# A minibinder for the Micromonosporaceae tail terminator

A leucine on a strand of the Micromonosporaceae tail terminator offered this 71-residue minibinder both a hydrophobic side chain and a backbone open to hydrogen bonding. From there the site ran across polar and aromatic strand residues to a largely hydrophobic loop.

Target sequence: MIGDGWTSRLVVGCAEHLQAAGVGVWRPGGSYTADEVAIVMLDIPARPDRLITLAPYVVASPPGMADVTQGLQIRVRGTTDPRAAADIGDAIFDLLDSAEGLTWGGIPVVQVWRQSYTSLGRDSASRWEISHNYYVQAMRPTPNRTD

Starting binder: SLQEAINDLIFGLEGAISEYPENAARFRELYEKVIKFQIENYDEDEMTEEDEEFLEEILEEMVEVLKEALQ

A model of the two together, with the target as the first chain:
Amino acid sequence: MIGDGWTSRLVVGCAEHLQAAGVGVWRPGGSYTADEVAIVMLDIPARPDRLITLAPYVVASPPGMADVTQGLQIRVRGTTDPRAAADIGDAIFDLLDSAEGLTWGGIPVVQVWRQSYTSLGRDSASRWEISHNYYVQAMRPTPNRTD
Amino acid sequence: SLQEAINDLIFGLEGAISEYPENAARFRELYEKVIKFQIENYDEDEMTEEDEEFLEEILEEMVEVLKEALQ
Repeated sequence: MIGDGWTSRLVVGCAEHLQAAGVGVWRPGGSYTADEVAIVMLDIPARPDRLITLAPYVVASPPGMADVTQGLQIRVRGTTDPRAAADIGDAIFDLLDSAEGLTWGGIPVVQVWRQSYTSLGRDSASRWEISHNYYVQAMRPTPNRTD
Repeated sequence: SLQEAINDLIFGLEGAISEYPENAARFRELYEKVIKFQIENYDEDEMTEEDEEFLEEILEEMVEVLKEALQ
């Protein structure tokens, strides 16, 4: 079934966590109003202006171990005012950095921390963007991953 | 792997955009191409010859912009 794999559940769990904190709106398959901060996976829609894009990547997956470090790039787009993206980025940081003992999509998340921050300047529509890269220590047990 | 190569380019381009503000527009142009490529290849594990050519072309353009930035 689409969306029930480990990576998908982790990313959606993060998106729902952000939404529950009031940082943005996670509405897969739906539409966003101009006044919303849209949370999406991978995608880069032209609208709304304010956008949070979640892109997963692998940082460390030691063979046989259930404990993995998952990378999560969180790109933030704001408006032509640079404070819009900065404020959204700060809300994400305040929620995620140094967080412990979370559950995302039924996955135990031991710890989350921001590994890096980058200012990306403006896009072609003069909207300011930033990139946060978070490391997520999470449990991924399988028949072959048992610790 | 294809995903590791894509991620390496993304992080390298992000660093270049931040480090070289006078050249950032050119690095950002390459960055947008790599992001589009990431979206199109999200589930791909294998690197095709076409993928290798694309990634090499991006890297070559990055080096050219870096050479200008260091002049």

All structures and outcomes described here were computed, and none was measured in an experiment. Each variant was made from the incumbent, the best design up to that point, and compared with it.

## 1. Glu14 to Arg

Glu14, on the binder's first helix, hydrogen-bonded to the target's Gln73 and Ser131 and lay against Thr118 and Leu120. Changing it to Arg made the modelled interaction much weaker. The variant could not be placed reliably, perhaps because a longer, positive hydrogen-bond donor had replaced an acceptor.

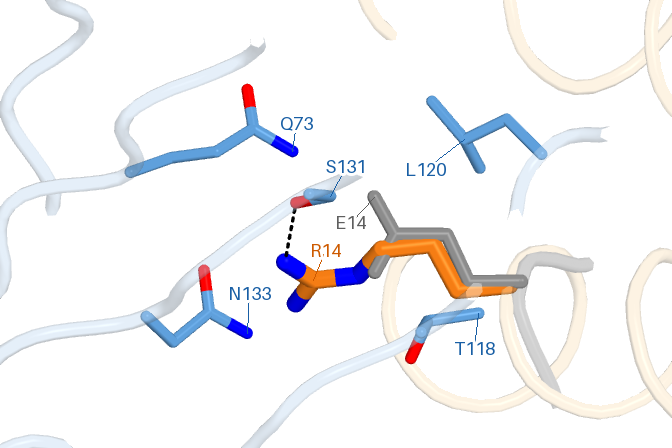
Glu14 to Arg, with the old side chain in gray, the new one in orange and target residues Gln73, Thr118, Leu120, Ser131 and Asn133 in blue. Dashes in these pictures mark polar contacts in a single prediction; some don't hold up in repeat predictions, and the text doesn't count them.

## 2. Glu14 to Ile, Ile39 to Gln, Leu66 to Trp

Along with the hydrogen-bonding Glu14, this variant changed Ile39, which rested on the target's Leu42 and Ile44, and Leu66, which had no lasting target contact. The modelled interaction weakened greatly, leaving no dependable pose. Lost hydrogen bonds and poorer hydrophobic packing could both have contributed.

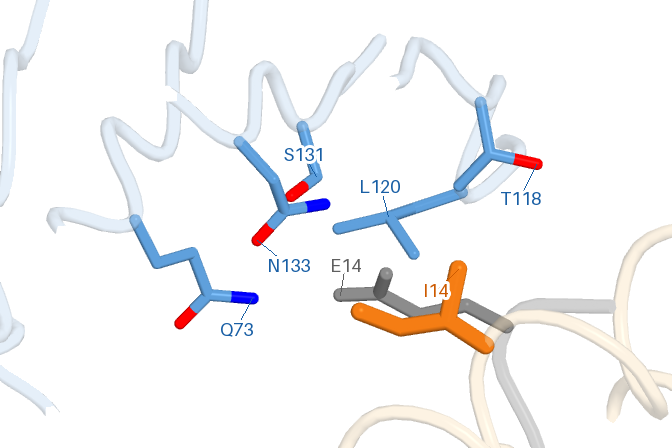
Glu14 to Ile beside the target's Gln73, Ser131 and Asn133.

## 3. Arg28 to Glu, Tyr31 to Arg

On the binder's second helix, Arg28 hydrogen-bonded to the target backbone at Leu120 and Arg122, touched Asp123 and formed a salt bridge with Glu129. Binder Tyr31 leaned on the same leucine. Replacing both gave a far weaker modelled interaction and an uncertain placement. Repulsion between the new glutamate and the target's acidic residues was one plausible cause.

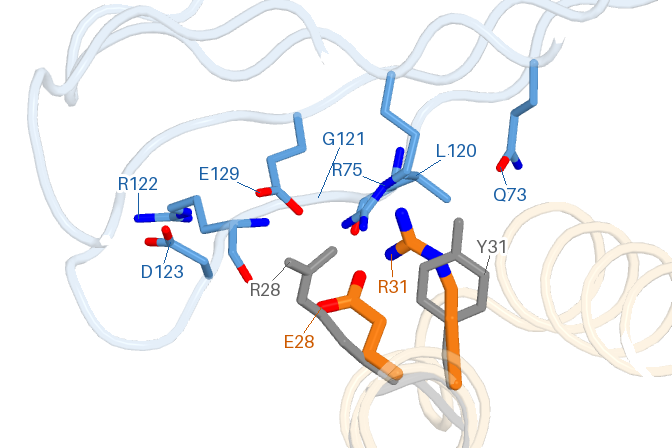
Arg28 to Glu and Tyr31 to Arg, laid onto the earlier pose near the target's Arg75, Leu120 and Glu129.

## 4. Glu14 to Arg, Arg28 to Gln, Ile39 to Met

These changes involved the binder's links to the target's Gln73 and Ser131 (Glu14), Glu129 and nearby backbone (Arg28), and hydrophobic loop (Ile39). The modelled interaction became much weaker, and no trustworthy pose emerged. Arg14 had been damaging alone, so little could be learned about the other two.

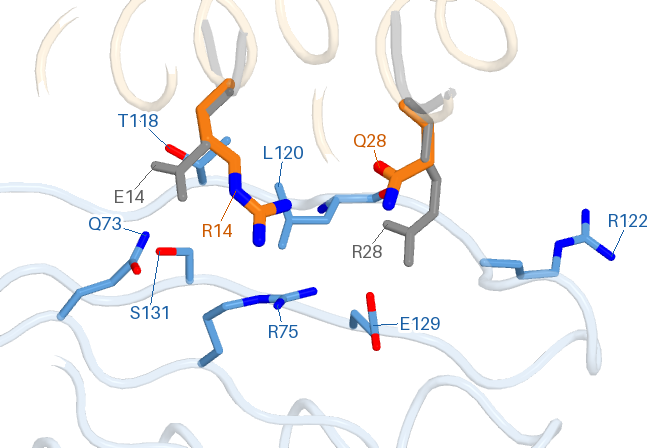
Glu14 to Arg and Arg28 to Gln, overlaid on the earlier pose with the target's Gln73, Glu129 and Ser131.

## 5. Glu14 to Trp

Tryptophan replaced the glutamate that bridged the target's Gln73 and Ser131. A much weaker modelled interaction followed, without a settled position for the binder. The bulky indole probably could neither fit the same space nor reproduce the carboxylate's hydrogen bonds.

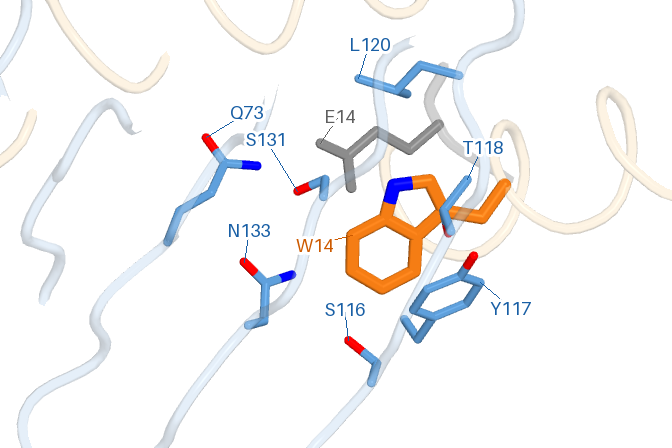
Glu14 to Trp among the target's Gln73, Tyr117, Thr118 and Ser131.

## 6. Asp8 to Asn, Ala25 to Pro, Ile39 to Gln

Of these binder residues, only Ile39 consistently touched the target, at Leu42 and Ile44. The modelled interaction got weaker, and the pose was uncertain. A polar amide may have suited that loop poorly, or proline may have disturbed the second helix.

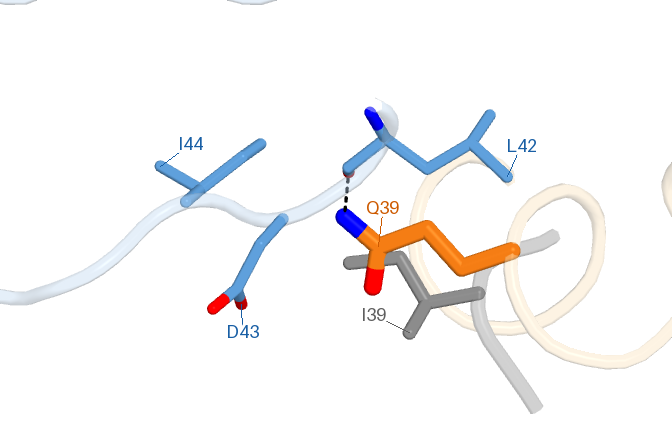
Ile39 to Gln next to the target's Leu42, Asp43 and Ile44.

## 7. Tyr31 to Glu

Binder Tyr31, which lay against the target's Leu120, became glutamate. This weakened the modelled interaction sharply, and the starting design remained the incumbent. No reliable pose was found, but trading an aromatic ring for a charge likely removed useful cover from the leucine.

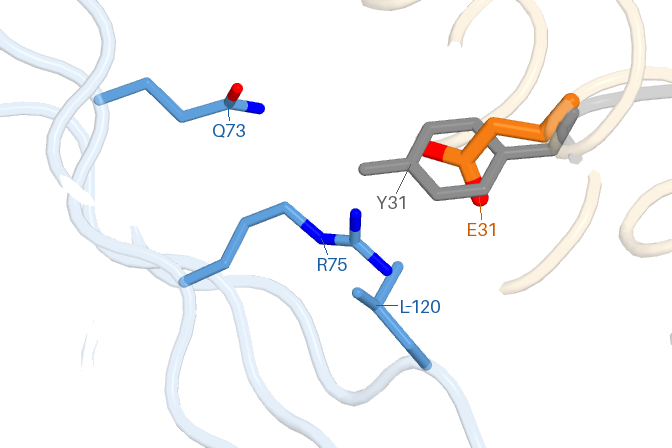
Tyr31 to Glu, laid onto the earlier pose by the target's Gln73, Arg75 and Leu120.

## 8. Ser1 to Gly, Ile35 to Leu

Ser1 made no steady contact, while Ile35 on the second helix touched the target's Ile44. The modelled interaction got stronger, and both changes were carried forward. Leu35 kept the contact with Ile44 and also reached the target's Arg75. Branching farther from the backbone may have improved the fit, although the leucine was not tested apart from Gly1.

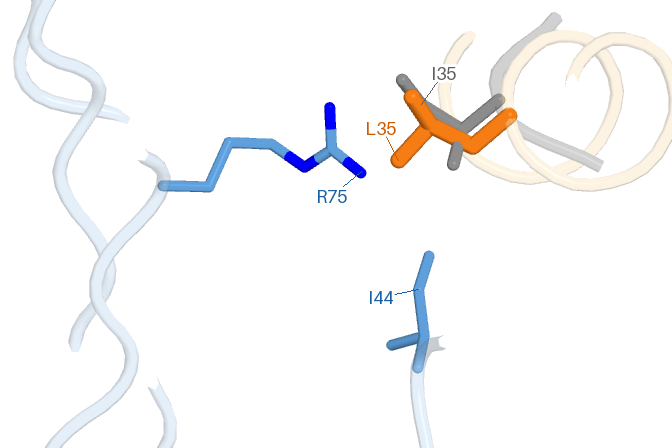
Ile35 to Leu with the target's Ile44 and Arg75.

## 9. Glu22 to Asp, Arg26 to Glu, Asp43 to Gly

Binder residues Glu22 and Asp43 sat in loops and Arg26 on the second helix, all without persistent target contact. Together the changes strengthened the modelled interaction, and this variant became the incumbent. The new residues made no steady contacts either, so contacts did not explain the gain.

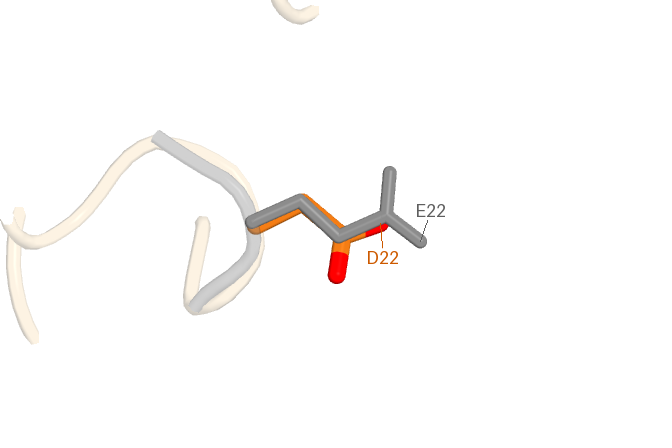
Glu22 to Asp, with no target residue near enough to draw.

## 10. Ser18 to Arg

Ser18, on the first helix, only grazed the target's Thr118 and Ser119. With arginine there, the modelled interaction grew stronger, and the change was kept. Arg18 lay against Thr118 and hydrogen-bonded to it. Binder Glu14 gained a hydrogen bond to the target's Asn133, and binder Tyr31 gained one to Gln73.

Meanwhile, the binder's Ile17 moved from target Leu120 to Thr118, its Glu14 left Leu120, and its Phe11 left Asn133. The longer side chain seemed to settle the helix in a position that exchanged some packing for polar contacts.

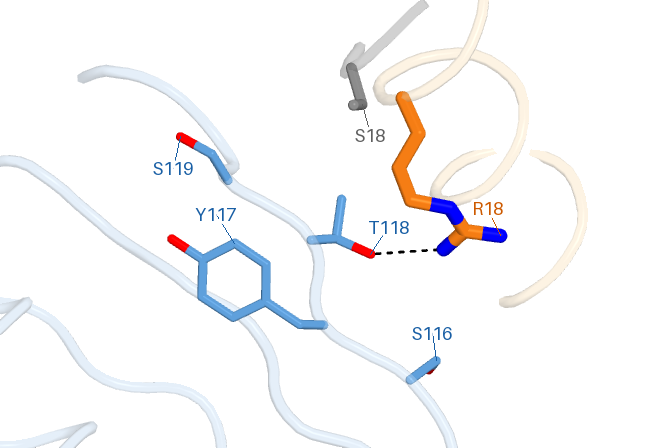
Ser18 to Arg alongside the target's Ser116, Tyr117, Thr118 and Ser119.

## 11. Glu14 to Asp

Glu14 now hydrogen-bonded to the target's Gln73, Ser131 and Asn133 and touched Thr118. Shortening it to aspartate left the modelled interaction far weaker and the placement unresolved. Because the charge was preserved, the result suggested that the carboxylate also needed glutamate's reach.

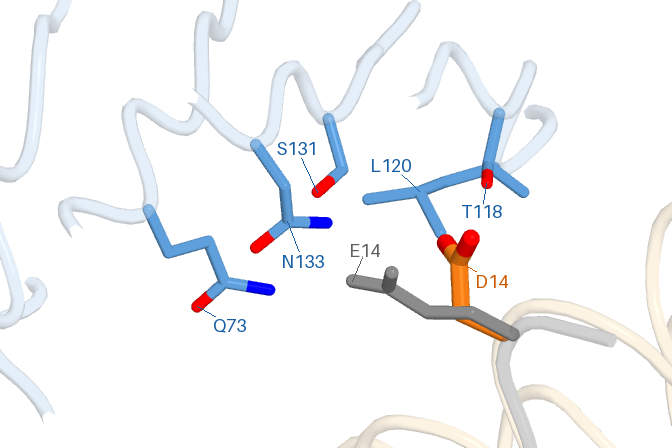
Glu14 to Asp, superimposed on the earlier pose with the target's Gln73, Ser131 and Asn133.

## 12. Ile17 to His, Tyr31 to Thr, Tyr42 to His

In the incumbent, Ile17 touched target Thr118, Tyr31 contacted target Gln73, Arg75 and Leu120, and the loop residue Tyr42 lay on target Met41, Leu42 and Pro56. The modelled interaction was much weaker after the changes, and the binder adopted a different pose. His17 merely brushed the target from Ser119 to Gly121, Thr31 retained only Leu120, and His42 met the target's Tyr57. Shrinking both tyrosines may have cost packing, but no single change could be blamed.

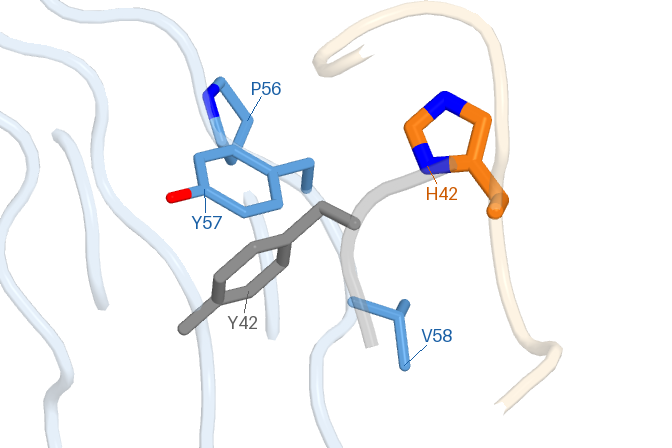
Tyr42 to His near the target's Pro56, Tyr57 and Val58, with the old binder laid onto the new pose.

## 13. Glu14 to Ile

Isoleucine, this time as the only change, replaced the glutamate bonded to the target's Gln73, Ser131 and Asn133. The modelled interaction became far weaker. Ile14 rested on target Thr118 and Leu120 without hydrogen bonds, and binder Phe11 gained contact with Gln73 and Asn133. The binder's Ile17 shifted back to Leu120, while its Tyr31 lost Arg75. The new packing apparently could not make up for the missing polar network.

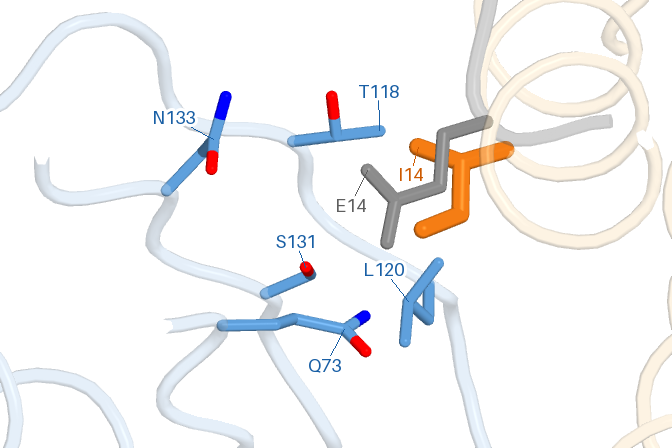
Glu14 to Ile with the target's Gln73, Thr118, Leu120, Ser131 and Asn133.

## 14. Arg28 to Leu

Arg28 held the salt bridge to the target's Glu129 and the hydrogen bonds to its Leu120 and Arg122 backbone. Leucine greatly weakened the modelled interaction. Leu28 touched only Leu120, which implied that arginine's charged, hydrogen-bonding tip supplied something hydrophobic contact could not.

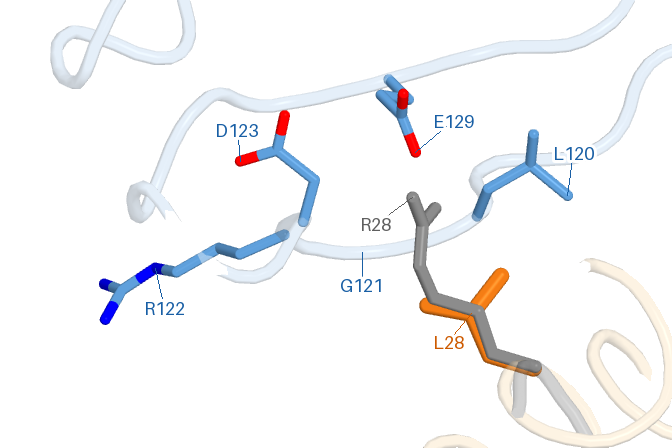
Arg28 to Leu beside the target's Leu120, Arg122, Asp123 and Glu129.

## 15. Glu14 to Gln, Arg18 to Asn, Leu35 to Ala

Before these changes, Glu14 bonded to the polar cluster around target Gln73, Arg18 bonded to target Thr118, and Leu35 touched target Ile44 and Arg75. The variant had a much weaker modelled interaction and no credible pose. Neutralizing position 14 and shortening the other side chains could each have played a part.

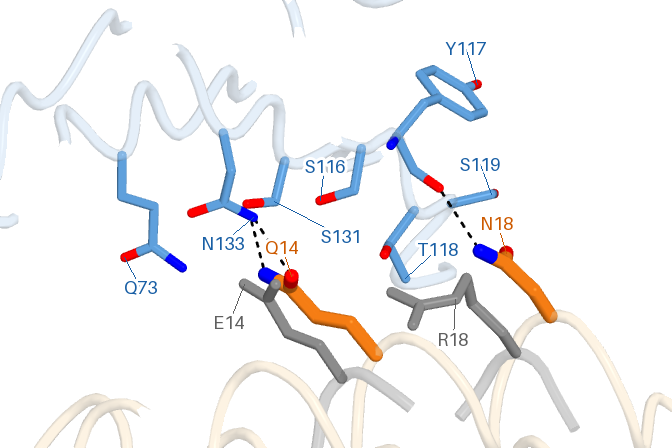
Glu14 to Gln and Arg18 to Asn near the target's Gln73, Thr118, Ser131 and Asn133.

## 16. Tyr42 to Trp

The binder's Tyr42 sat against the target's Met41, Leu42 and Pro56. Tryptophan made the modelled interaction stronger and entered the incumbent. Trp42 gave up Met41 but kept Leu42 and Pro56, and binder Gln38 now touched target Leu42 as well. The broader ring probably covered this hydrophobic patch more effectively.

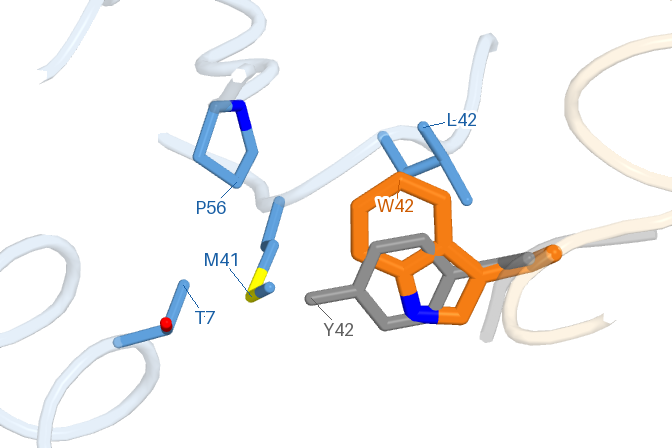
Tyr42 to Trp with the target's Thr7, Met41, Leu42 and Pro56.

## 17. Ile39 to Leu, Trp42 to Met

Binder Ile39 contacted the target's Leu42 and Ile44, and binder Trp42 its Leu42 and Pro56. Changing both made the modelled interaction far weaker. Leu39 exchanged target Ile44 for Asp43, Met42 lost Pro56, and binder Gln38 lost Leu42, although Arg28 gained packing against target Leu120. Both replacements were hydrophobic, so shape and size likely mattered here.

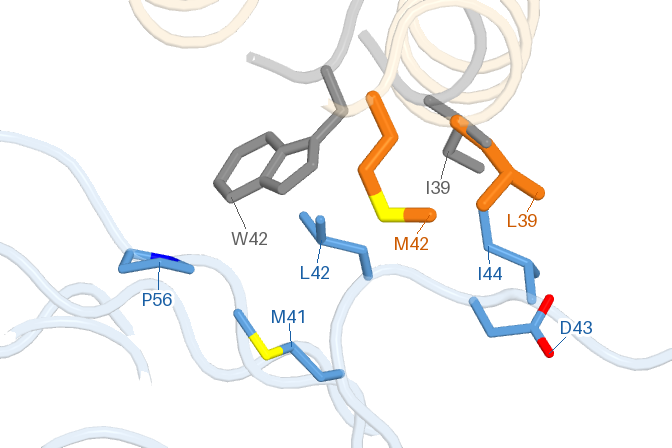
Ile39 to Leu and Trp42 to Met by the target's Leu42, Asp43, Ile44 and Pro56.

## 18. Glu14 to Tyr, Gln38 to His

Glu14 engaged the target's Gln73, Ser131 and Asn133, while Gln38 leaned on its Leu42. The modelled interaction weakened greatly, and the binder could not be positioned with confidence. Earlier variants pointed to the loss of glutamate as the likely cause, though His38 was never tested alone.

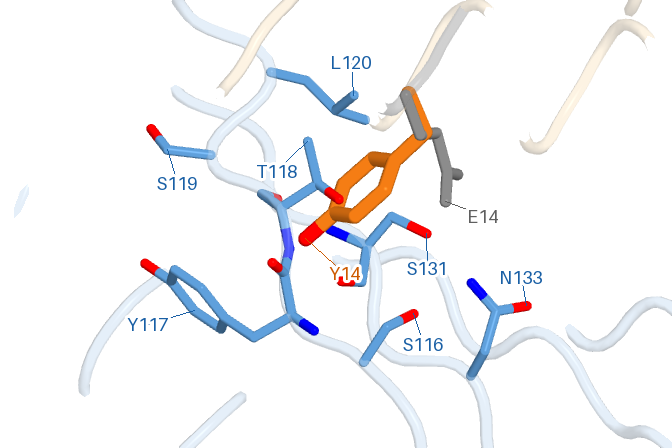
Glu14 to Tyr, laid onto the earlier pose near the target's Thr118, Leu120, Ser131 and Asn133.

## The best design and what the target favored

Variant 16 was the best overall: GLQEAINDLIFGLEGAIREYPDNAAEFRELYEKVLKFQIENWGEDEMTEEDEEFLEEILEEMVEVLKEALQ

It carried Ser1 to Gly, Ser18 to Arg, Glu22 to Asp, Arg26 to Glu, Ile35 to Leu, Tyr42 to Trp and Asp43 to Gly. Its modelled interaction was much stronger than that of the starting design, and its interface was predicted with confidence.

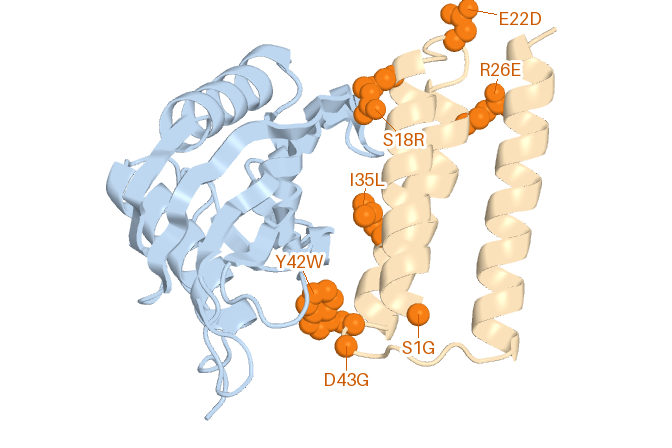
The final complex, with the target in pale blue, the binder in pale orange and side chains that differ from the start as orange spheres.

Along the target's strands, the predictions favored precisely placed polar groups. These were binder Glu14 for the target's Gln73, Ser131 and Asn133, binder Arg18 for Thr118, and binder Arg28 for Glu129 and the neighboring backbone. Binder Tyr31 combined packing against Arg75 and Leu120 with a hydrogen bond to Gln73. The binder's Asn7 and Phe11 touched target Tyr57 but were never varied.

Around the target's Leu42, Ile44 and Pro56, the predictions favored well-fitted hydrophobic side chains: Leu35, Ile39 and a large aromatic, Trp42. Of these, only the tryptophan was supported by a change made alone.

The predictions argued against replacing Glu14, even with aspartate, against exchanging Arg28 for a hydrophobic residue, and against an acid at position 31. Less directly, they also disfavored a polar residue at position 39 and smaller side chains at position 42.